# A nanobody interface on a carrier domain-containing protein

The nanobody covered a largely helical surface of a carrier domain-containing protein from Nocardiaceae, where leucines and alanines lay among polar and charged residues. All complexes described here were modeled, and the binding outcomes are predictions drawn from those models, not measurements.

Target sequence: MTASNRSSSSPGQSRTQTHSRVQPTDHSDGEQRNMSKQRMATTITSFWERALGEENLTLDDNFFDLGGDSLTAAKILALIQREYGLQAELHLIFNNPTIEEFVEAVDEELAGVAPRGEDA

Starting nanobody (VHH) sequence: EVQLVESGGGLVQPGGSLTLSCAASGFTISDADMAWYRQAPGKKRELVAYISTGNITIYMKSVKGRFTISRDNAKNSVYLQMNSLRAEDTAVYYCAADDEPRGRVYWGQGTLVTVSS

Structure prediction before any mutation:
Amino acid sequence: MTASNRSSSSPGQSRTQTHSRVQPTDHSDGEQRNMSKQRMATTITSFWERALGEENLTLDDNFFDLGGDSLTAAKILALIQREYGLQAELHLIFNNPTIEEFVEAVDEELAGVAPRGEDA
Amino acid sequence: EVQLVESGGGLVQPGGSLTLSCAASGFTISDADMAWYRQAPGKKRELVAYISTGNITIYMKSVKGRFTISRDNAKNSVYLQMNSLRAEDTAVYYCAADDEPRGRVYWGQGTLVTVSS
Repeated sequence: MTASNRSSSSPGQSRTQTHSRVQPTDHSDGEQRNMSKQRMATTITSFWERALGEENLTLDDNFFDLGGDSLTAAKILALIQREYGLQAELHLIFNNPTIEEFVEAVDEELAGVAPRGEDA
Repeated sequence: EVQLVESGGGLVQPGGSLTLSCAASGFTISDADMAWYRQAPGKKRELVAYISTGNITIYMKSVKGRFTISRDNAKNSVYLQMNSLRAEDTAVYYCAADDEPRGRVYWGQGTLVTVSS
């Protein structure tokens, strides 16, 4: 991949002494995660379109505004489990009702609860 | 004609168990996501359990660990095993099929479950 992705996020030092803010490896790791999340957002959007009978949804579309109910939520969660292996409960979508919020919630569940960002 | 026919409802004591069955005709359930809903008197109908064509199951929080949805494609039927029943589980239970290839959701007539001493 010769892509010129320019996202960056993580320093590489555990015992940081000074100038860890400009680590090239942090840039590379952030780009990989951002690209993976973009693929996830595309895939999850398609799950919503399929379950809700909609087309051309965007990240700020709201599950309830689209007529989502517990059946459509269950369909989406089953597709999530098939694709990513995540066993999520219905509240994951009800508490995160836009596509963007839901993608973030799924991404966090797959990464676990540990702070993966080196900002802490 | 597509039909879903629920059976197995009845009166049971708290802590008891009951198995609901839903027999499908007019379509093949292996092509459909299947679900159980319930409606208590004066309340909205709510999803209880769901099973995808790939046998992935999703449960509402209040029944997880007590209820089990399953399908038997050879018998064209879906089941709800209900254990540790509580008074709040009293409702009419409905089978539903989401026949995605045809873009339709089908509903059964319902079977009454009463949990009472």

Residues are numbered sequentially along each chain, without an antibody scheme. In the binder's CDR2, Y50 lay against target L71, A74 and K75, I56 against A78, Q81 and R82, and I58 against A74, L77 and L90. From CDR3, D98 and E100 formed salt bridges with target K75 and R50, respectively. In the framework, L47 touched target S70, and K64 paired with E89 in a target loop. Each variant was built on and compared with the best design so far, called the reference.

## CDR2 and the target's helical face

The variant Y50V/V105L was predicted to destabilize the complex severely. Binder Y50 had covered target L71, A74 and K75, while V105 in CDR3 only grazed L71. The variant could not be placed reliably, so its contacts were unknown. Valine was probably too short to replace the ring, although the two swaps were not separated.

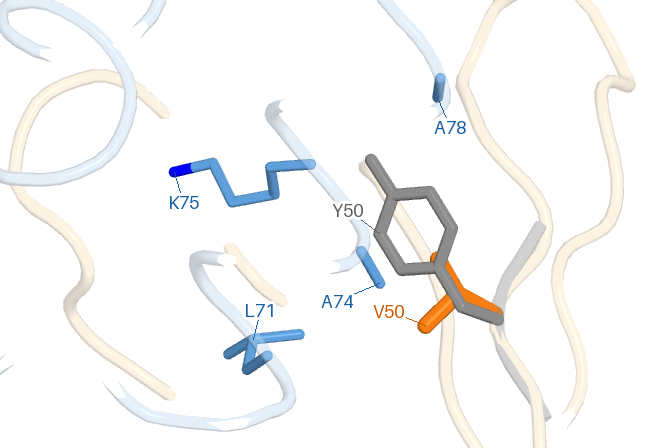
Y50V laid onto the reference pose, with the old side chain gray, the new one orange, and target L71, A74, K75 and A78 blue. Throughout, dashed lines are the polar contacts of just the one model drawn; the text goes by what most predictions agree on, which may be fewer bonds.

I56Q/I58M was predicted to be highly damaging. The two isoleucines had covered a patch that included target A74, L77, A78 and L90, and no dependable binding arrangement emerged without them. Longer, more flexible side chains may have fitted this surface poorly, but neither swap could be blamed alone.

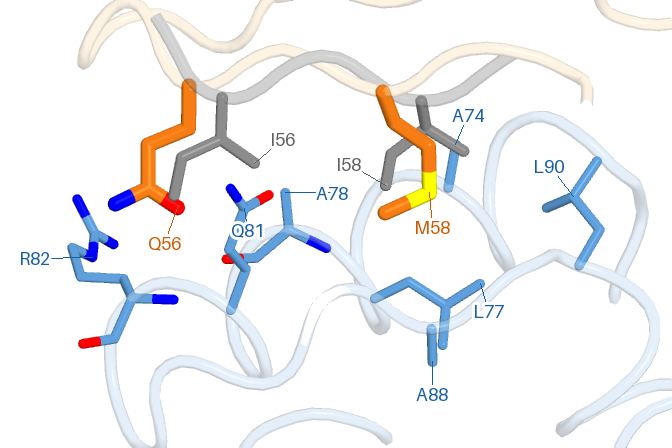
I56Q and I58M beside target A74, L77, A78, Q81, R82 and L90.

The single swap Y50F was predicted to stabilize the complex, and it became the reference. Phenylalanine met the same target residues as tyrosine, L71, A74 and K75. Removing the hydroxyl may have eased the burial of the ring among nonpolar groups in this background, though the contacts themselves showed no difference.

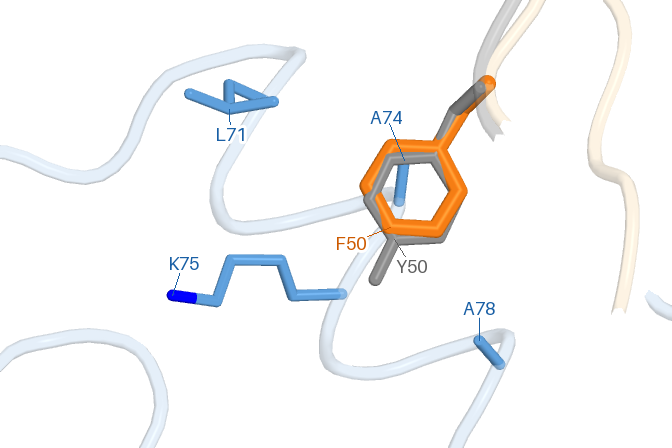
Y50F against target L71, A74, K75 and A78.

For F50H/D98Y, the prediction was a large destabilization. Histidine put a smaller, polar ring where F50 had met target L71, A74 and K75, and tyrosine removed the charge that had paired D98 with K75. Either loss could have explained why the model found no reliable placement.

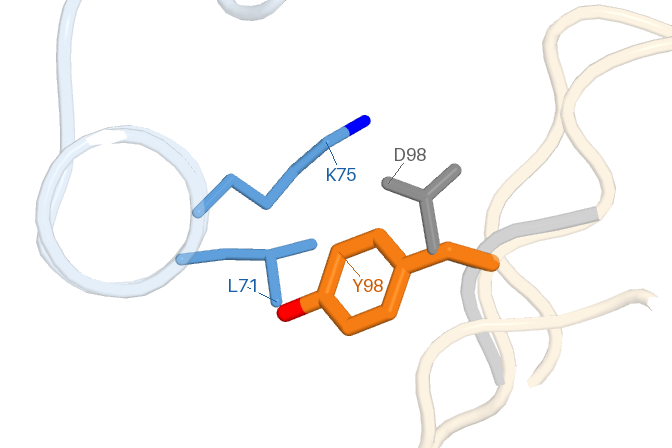
D98Y laid onto the reference pose, near target L71 and K75.

I56N was predicted to be tolerated, with no clear gain, and was not kept. Asparagine stayed against target A78 and Q81 but lost R82. It formed a hydrogen bond to Q81, as did the backbone of binder T57. These polar contacts plausibly made up for the lost packing.

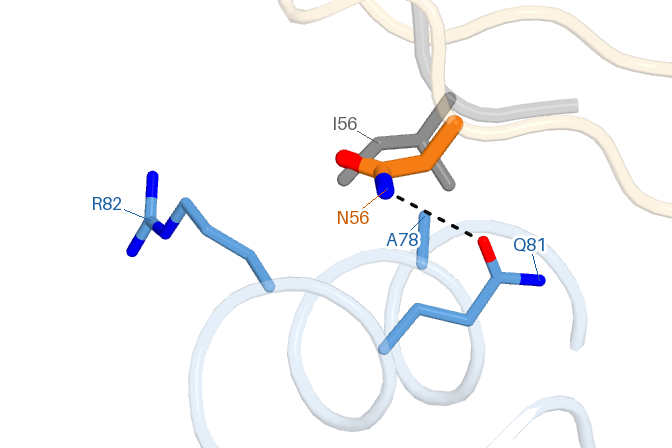
I56N next to target A78, Q81 and R82.

Also in CDR2, S52Y was predicted to be severely damaging. Serine had only brushed target A78, and the tyrosine variant had no trustworthy pose. A light contact need not mean spare room, and the ring was probably too bulky for the gap.

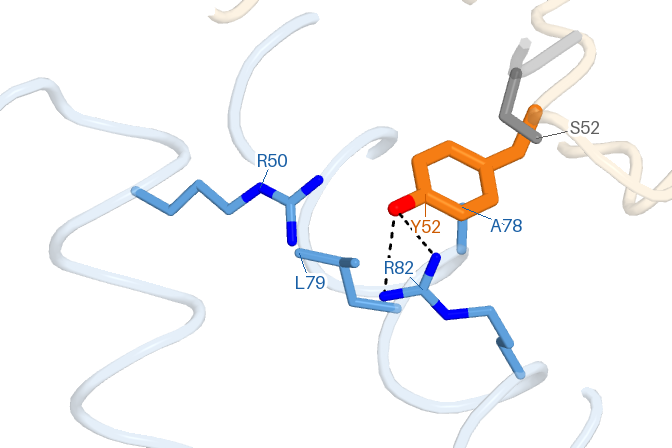
S52Y with target R50, A78, L79 and R82.

Combining I58M/V105W was predicted to destabilize the complex strongly. Binder I58 had rested on target A74, L77 and L90, with V105 at the edge of L71, but the new contacts could not be established. Both variants containing I58M had now fared badly, which cast suspicion on methionine without isolating it.

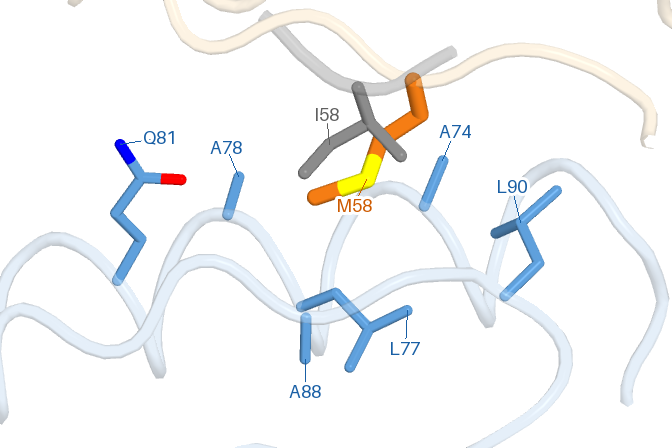
I58M among target A74, L77, A78 and L90.

On its own, I58N was predicted to be highly damaging. A polar amide replaced the hydrocarbon that had met target A74, L77 and L90, and the binder no longer settled into a credible pose. These nonpolar side chains presumably offered little to repay asparagine for shedding its water.

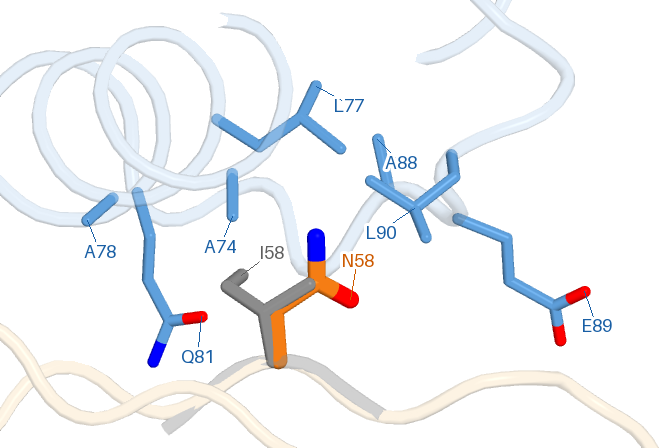
I58N laid onto the reference pose, near target A74, L77, A78 and L90.

## CDR2 and the adjacent CDR1

F50Y/N55G was predicted to destabilize the complex. The restored tyrosine kept the ring's contacts with target L71, A74 and K75, and binder position 55 had no persistent contact before or after. The result agreed with the earlier preference for phenylalanine, although glycine may also have loosened CDR2.

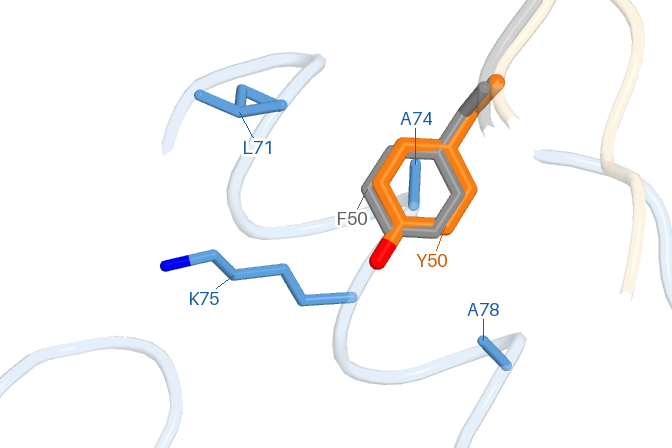
F50Y facing target L71, A74, K75 and A78.

The pair D33E/F50M was also predicted to be damaging. In CDR1, the longer glutamate lay against target K75, which aspartate had scarcely reached. Methionine retained target L71 and A74 but gave up K75. Loss of the broad aromatic face may have outweighed the new contact, if that contact helped at all.

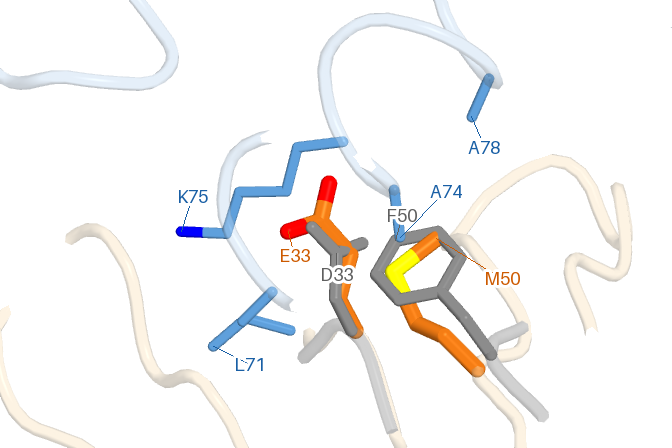
D33E and F50M around target L71, A74, K75 and A78.

A large destabilization was predicted for I58F. Phenylalanine kept target A74 and L77 and reached A78, but it lost L90. A new salt bridge between binder D33 and target K75 did not rescue the variant. Since both side chains are hydrophobic, this site appeared to select for shape as well.

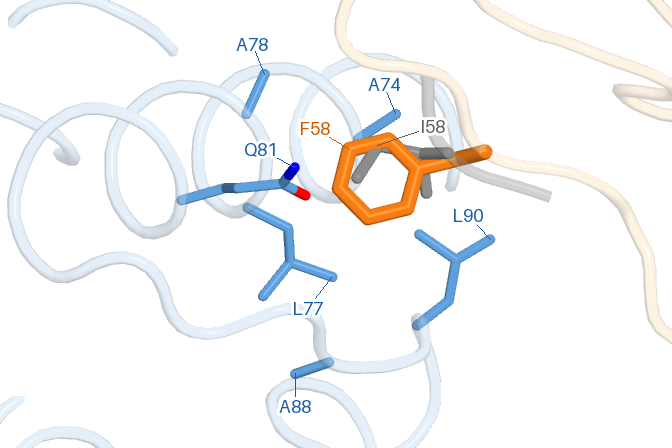
I58F beside target A74, L77, A78 and L90.

S52N was predicted to be advantageous and joined Y50F in the reference. Asparagine rested against target A78, which serine had only skimmed, and binder I58 gained contact with A78 too. A modest increase in size seemed to fill a space that could not hold tyrosine.

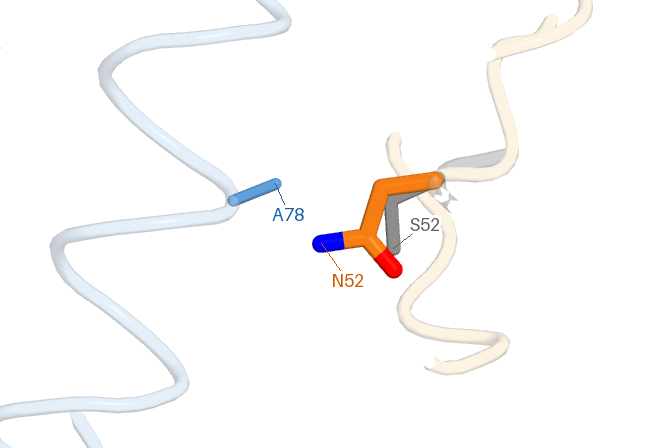
S52N next to target A78.

## CDR3, CDR1 and the surface around target L71

The CDR3 swap R104I was predicted to leave stability about unchanged and was not adopted. Neither arginine nor isoleucine made lasting contact with the target, consistent with the small consequence of removing this charge.

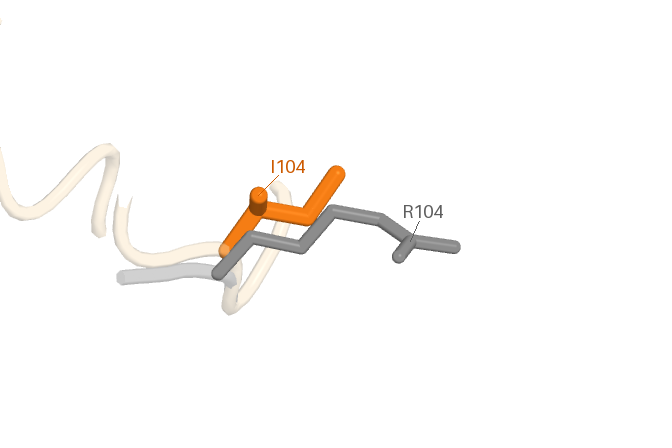
R104I, with no target residue close enough to be drawn.

D31G/F50Y was predicted to be damaging. Position 31 in CDR1 had no steady partner in either form, and tyrosine again covered target L71, A74 and K75. Elsewhere, binder K64 gained packing against target E89, while binder E100 lost its salt bridge to R50. That loss may have contributed, but it could not be assigned to either swap.

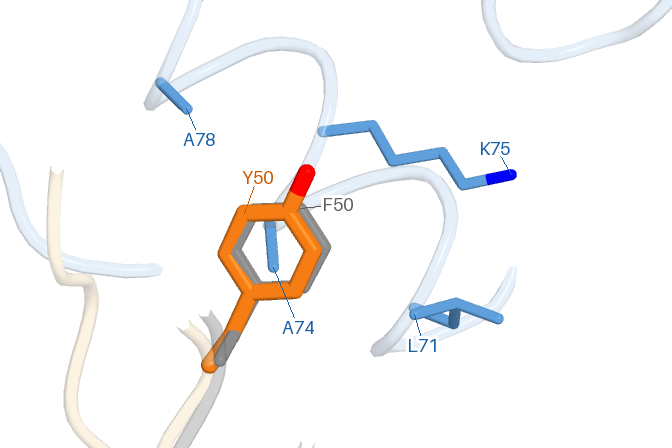
F50Y alongside target L71, A74, K75 and A78.

F50V was predicted to destabilize the complex greatly. Without the ring that had spanned target L71, A74 and K75, no reliable pose was found. Valine alone was therefore enough to cause a severe predicted loss, probably because its short, branched side chain could not cover the patch.

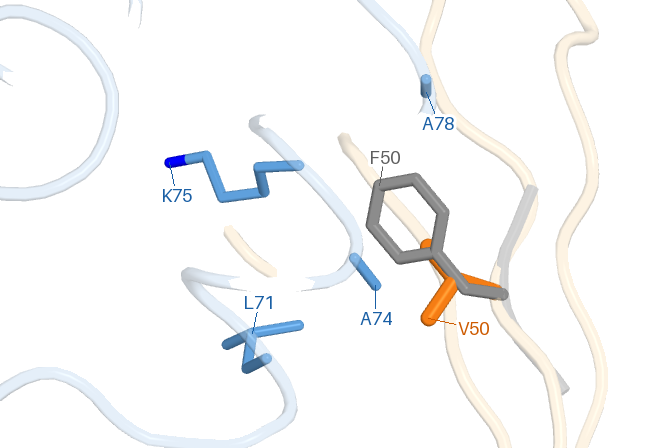
F50V laid onto the reference pose, by target L71, A74, K75 and A78.

A32Y/R104I was predicted to stabilize the complex, and both swaps entered the reference. Binder I104 now lay against target L71, a suitable hydrophobic partner, whereas position 32 in CDR1 made no persistent contact as alanine or tyrosine. Because R104I alone had been neutral, Y32 may have helped position CDR3. A32Y was not tested alone, so it remained unclear whether both swaps were needed.

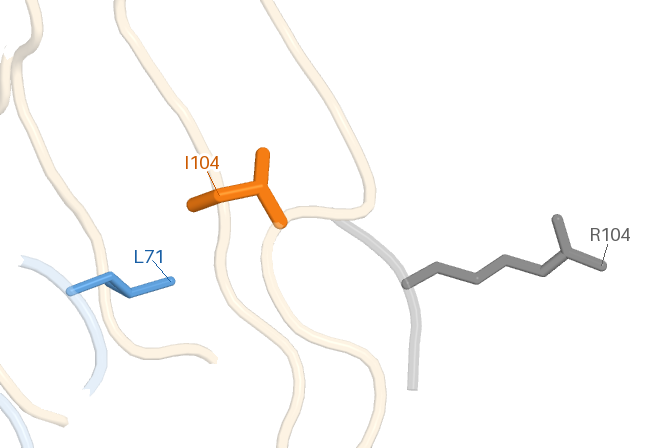
R104I near target L71, with the old binder laid onto the new pose.

## The CDR2 contacts around target A74

In this background, F50Y was predicted to be tolerated, ranking about level with the reference, which kept F50. Tyrosine held the same contacts with target L71, A74 and K75. Binder M60 and K64 gained packing against target S70 and E89, respectively, while binder D98 lost its contact with L71. Any cost of the hydroxyl thus seemed to depend on the surrounding residues.

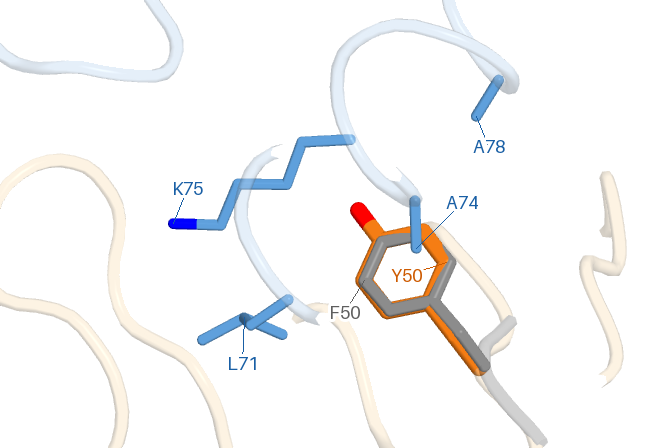
F50Y with target L71, A74, K75 and A78.

I58P was predicted to destabilize the complex. Proline preserved contact with target A74, L77 and A78 but did not reach L90, and binder P101 gained a contact with target G53. As with phenylalanine, losing L90 accompanied a poorer outcome, though proline's backbone restriction may also have mattered.

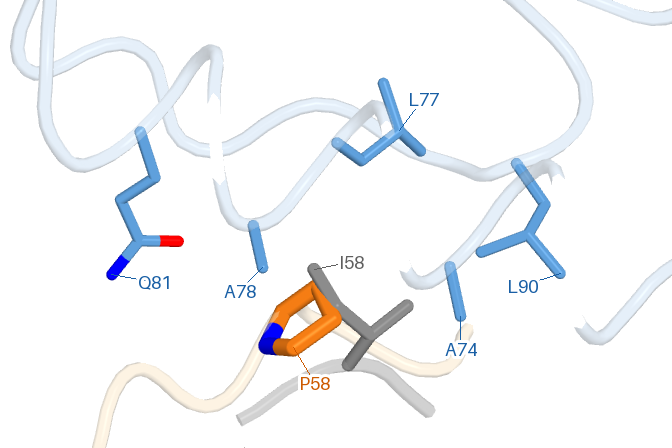
I58P against target A74, L77, A78, Q81 and L90.

Repeated in the current reference, I58N was again predicted to be severely damaging. Asparagine formed a hydrogen bond to the backbone of target A88 but surrendered the packing on A74, L77, A78 and L90. That bond was apparently a poor exchange for a well-fitted hydrophobic side chain.

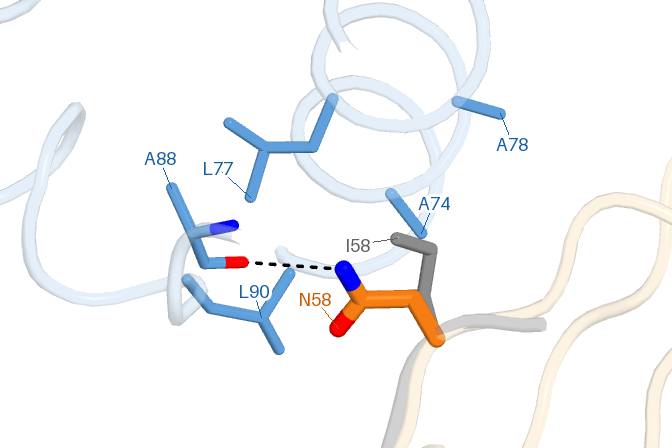
I58N among target A74, L77, A78, A88 and L90.

## The interface as a whole

The best design carried A32Y/Y50F/S52N/R104I. It was predicted to form a far more stable complex than the starting nanobody, and its interface was modeled with confidence.

Final sequence: EVQLVESGGGLVQPGGSLTLSCAASGFTISDYDMAWYRQAPGKKRELVAFINTGNITIYMKSVKGRFTISRDNAKNSVYLQMNSLRAEDTAVYYCAADDEPRGIVYWGQGTLVTVSS

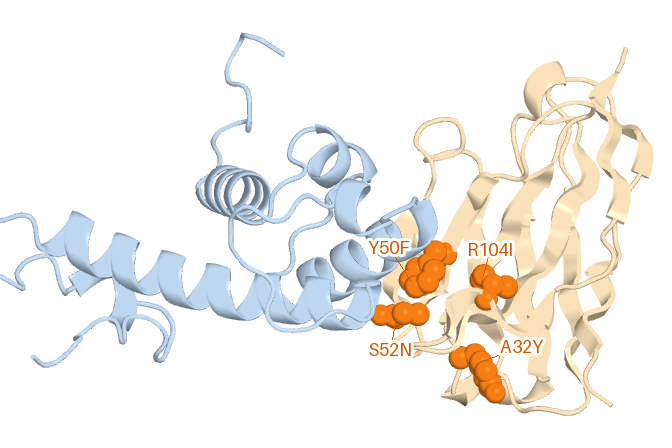
The final complex, with the target pale blue, the binder pale orange, and side chains that differ from the start as orange spheres.

The predictions favored a binder anchored by CDR2. Position 50 was best served by a large aromatic ring over target L71, A74 and K75, with phenylalanine matching or exceeding tyrosine. Position 58 favored isoleucine, the only residue tried there that was seen to pack against target L90 along with A74, L77 and A78. Asparagine suited position 52 beside target A78, and position 56 accepted either isoleucine or a hydrogen-bonding asparagine.

Around this core, the models favored binder Y32 together with I104, the latter against target L71. They also retained salt bridges from binder K64, D98 and E100 to target E89, K75 and R50, although none was tested in isolation. The swaps to avoid, by these predictions, were valine at position 50, tyrosine at 52, and asparagine, phenylalanine or proline at 58. Histidine at 50 and methionine at 50 or 58 were also disfavored, but were seen only in combination with other swaps.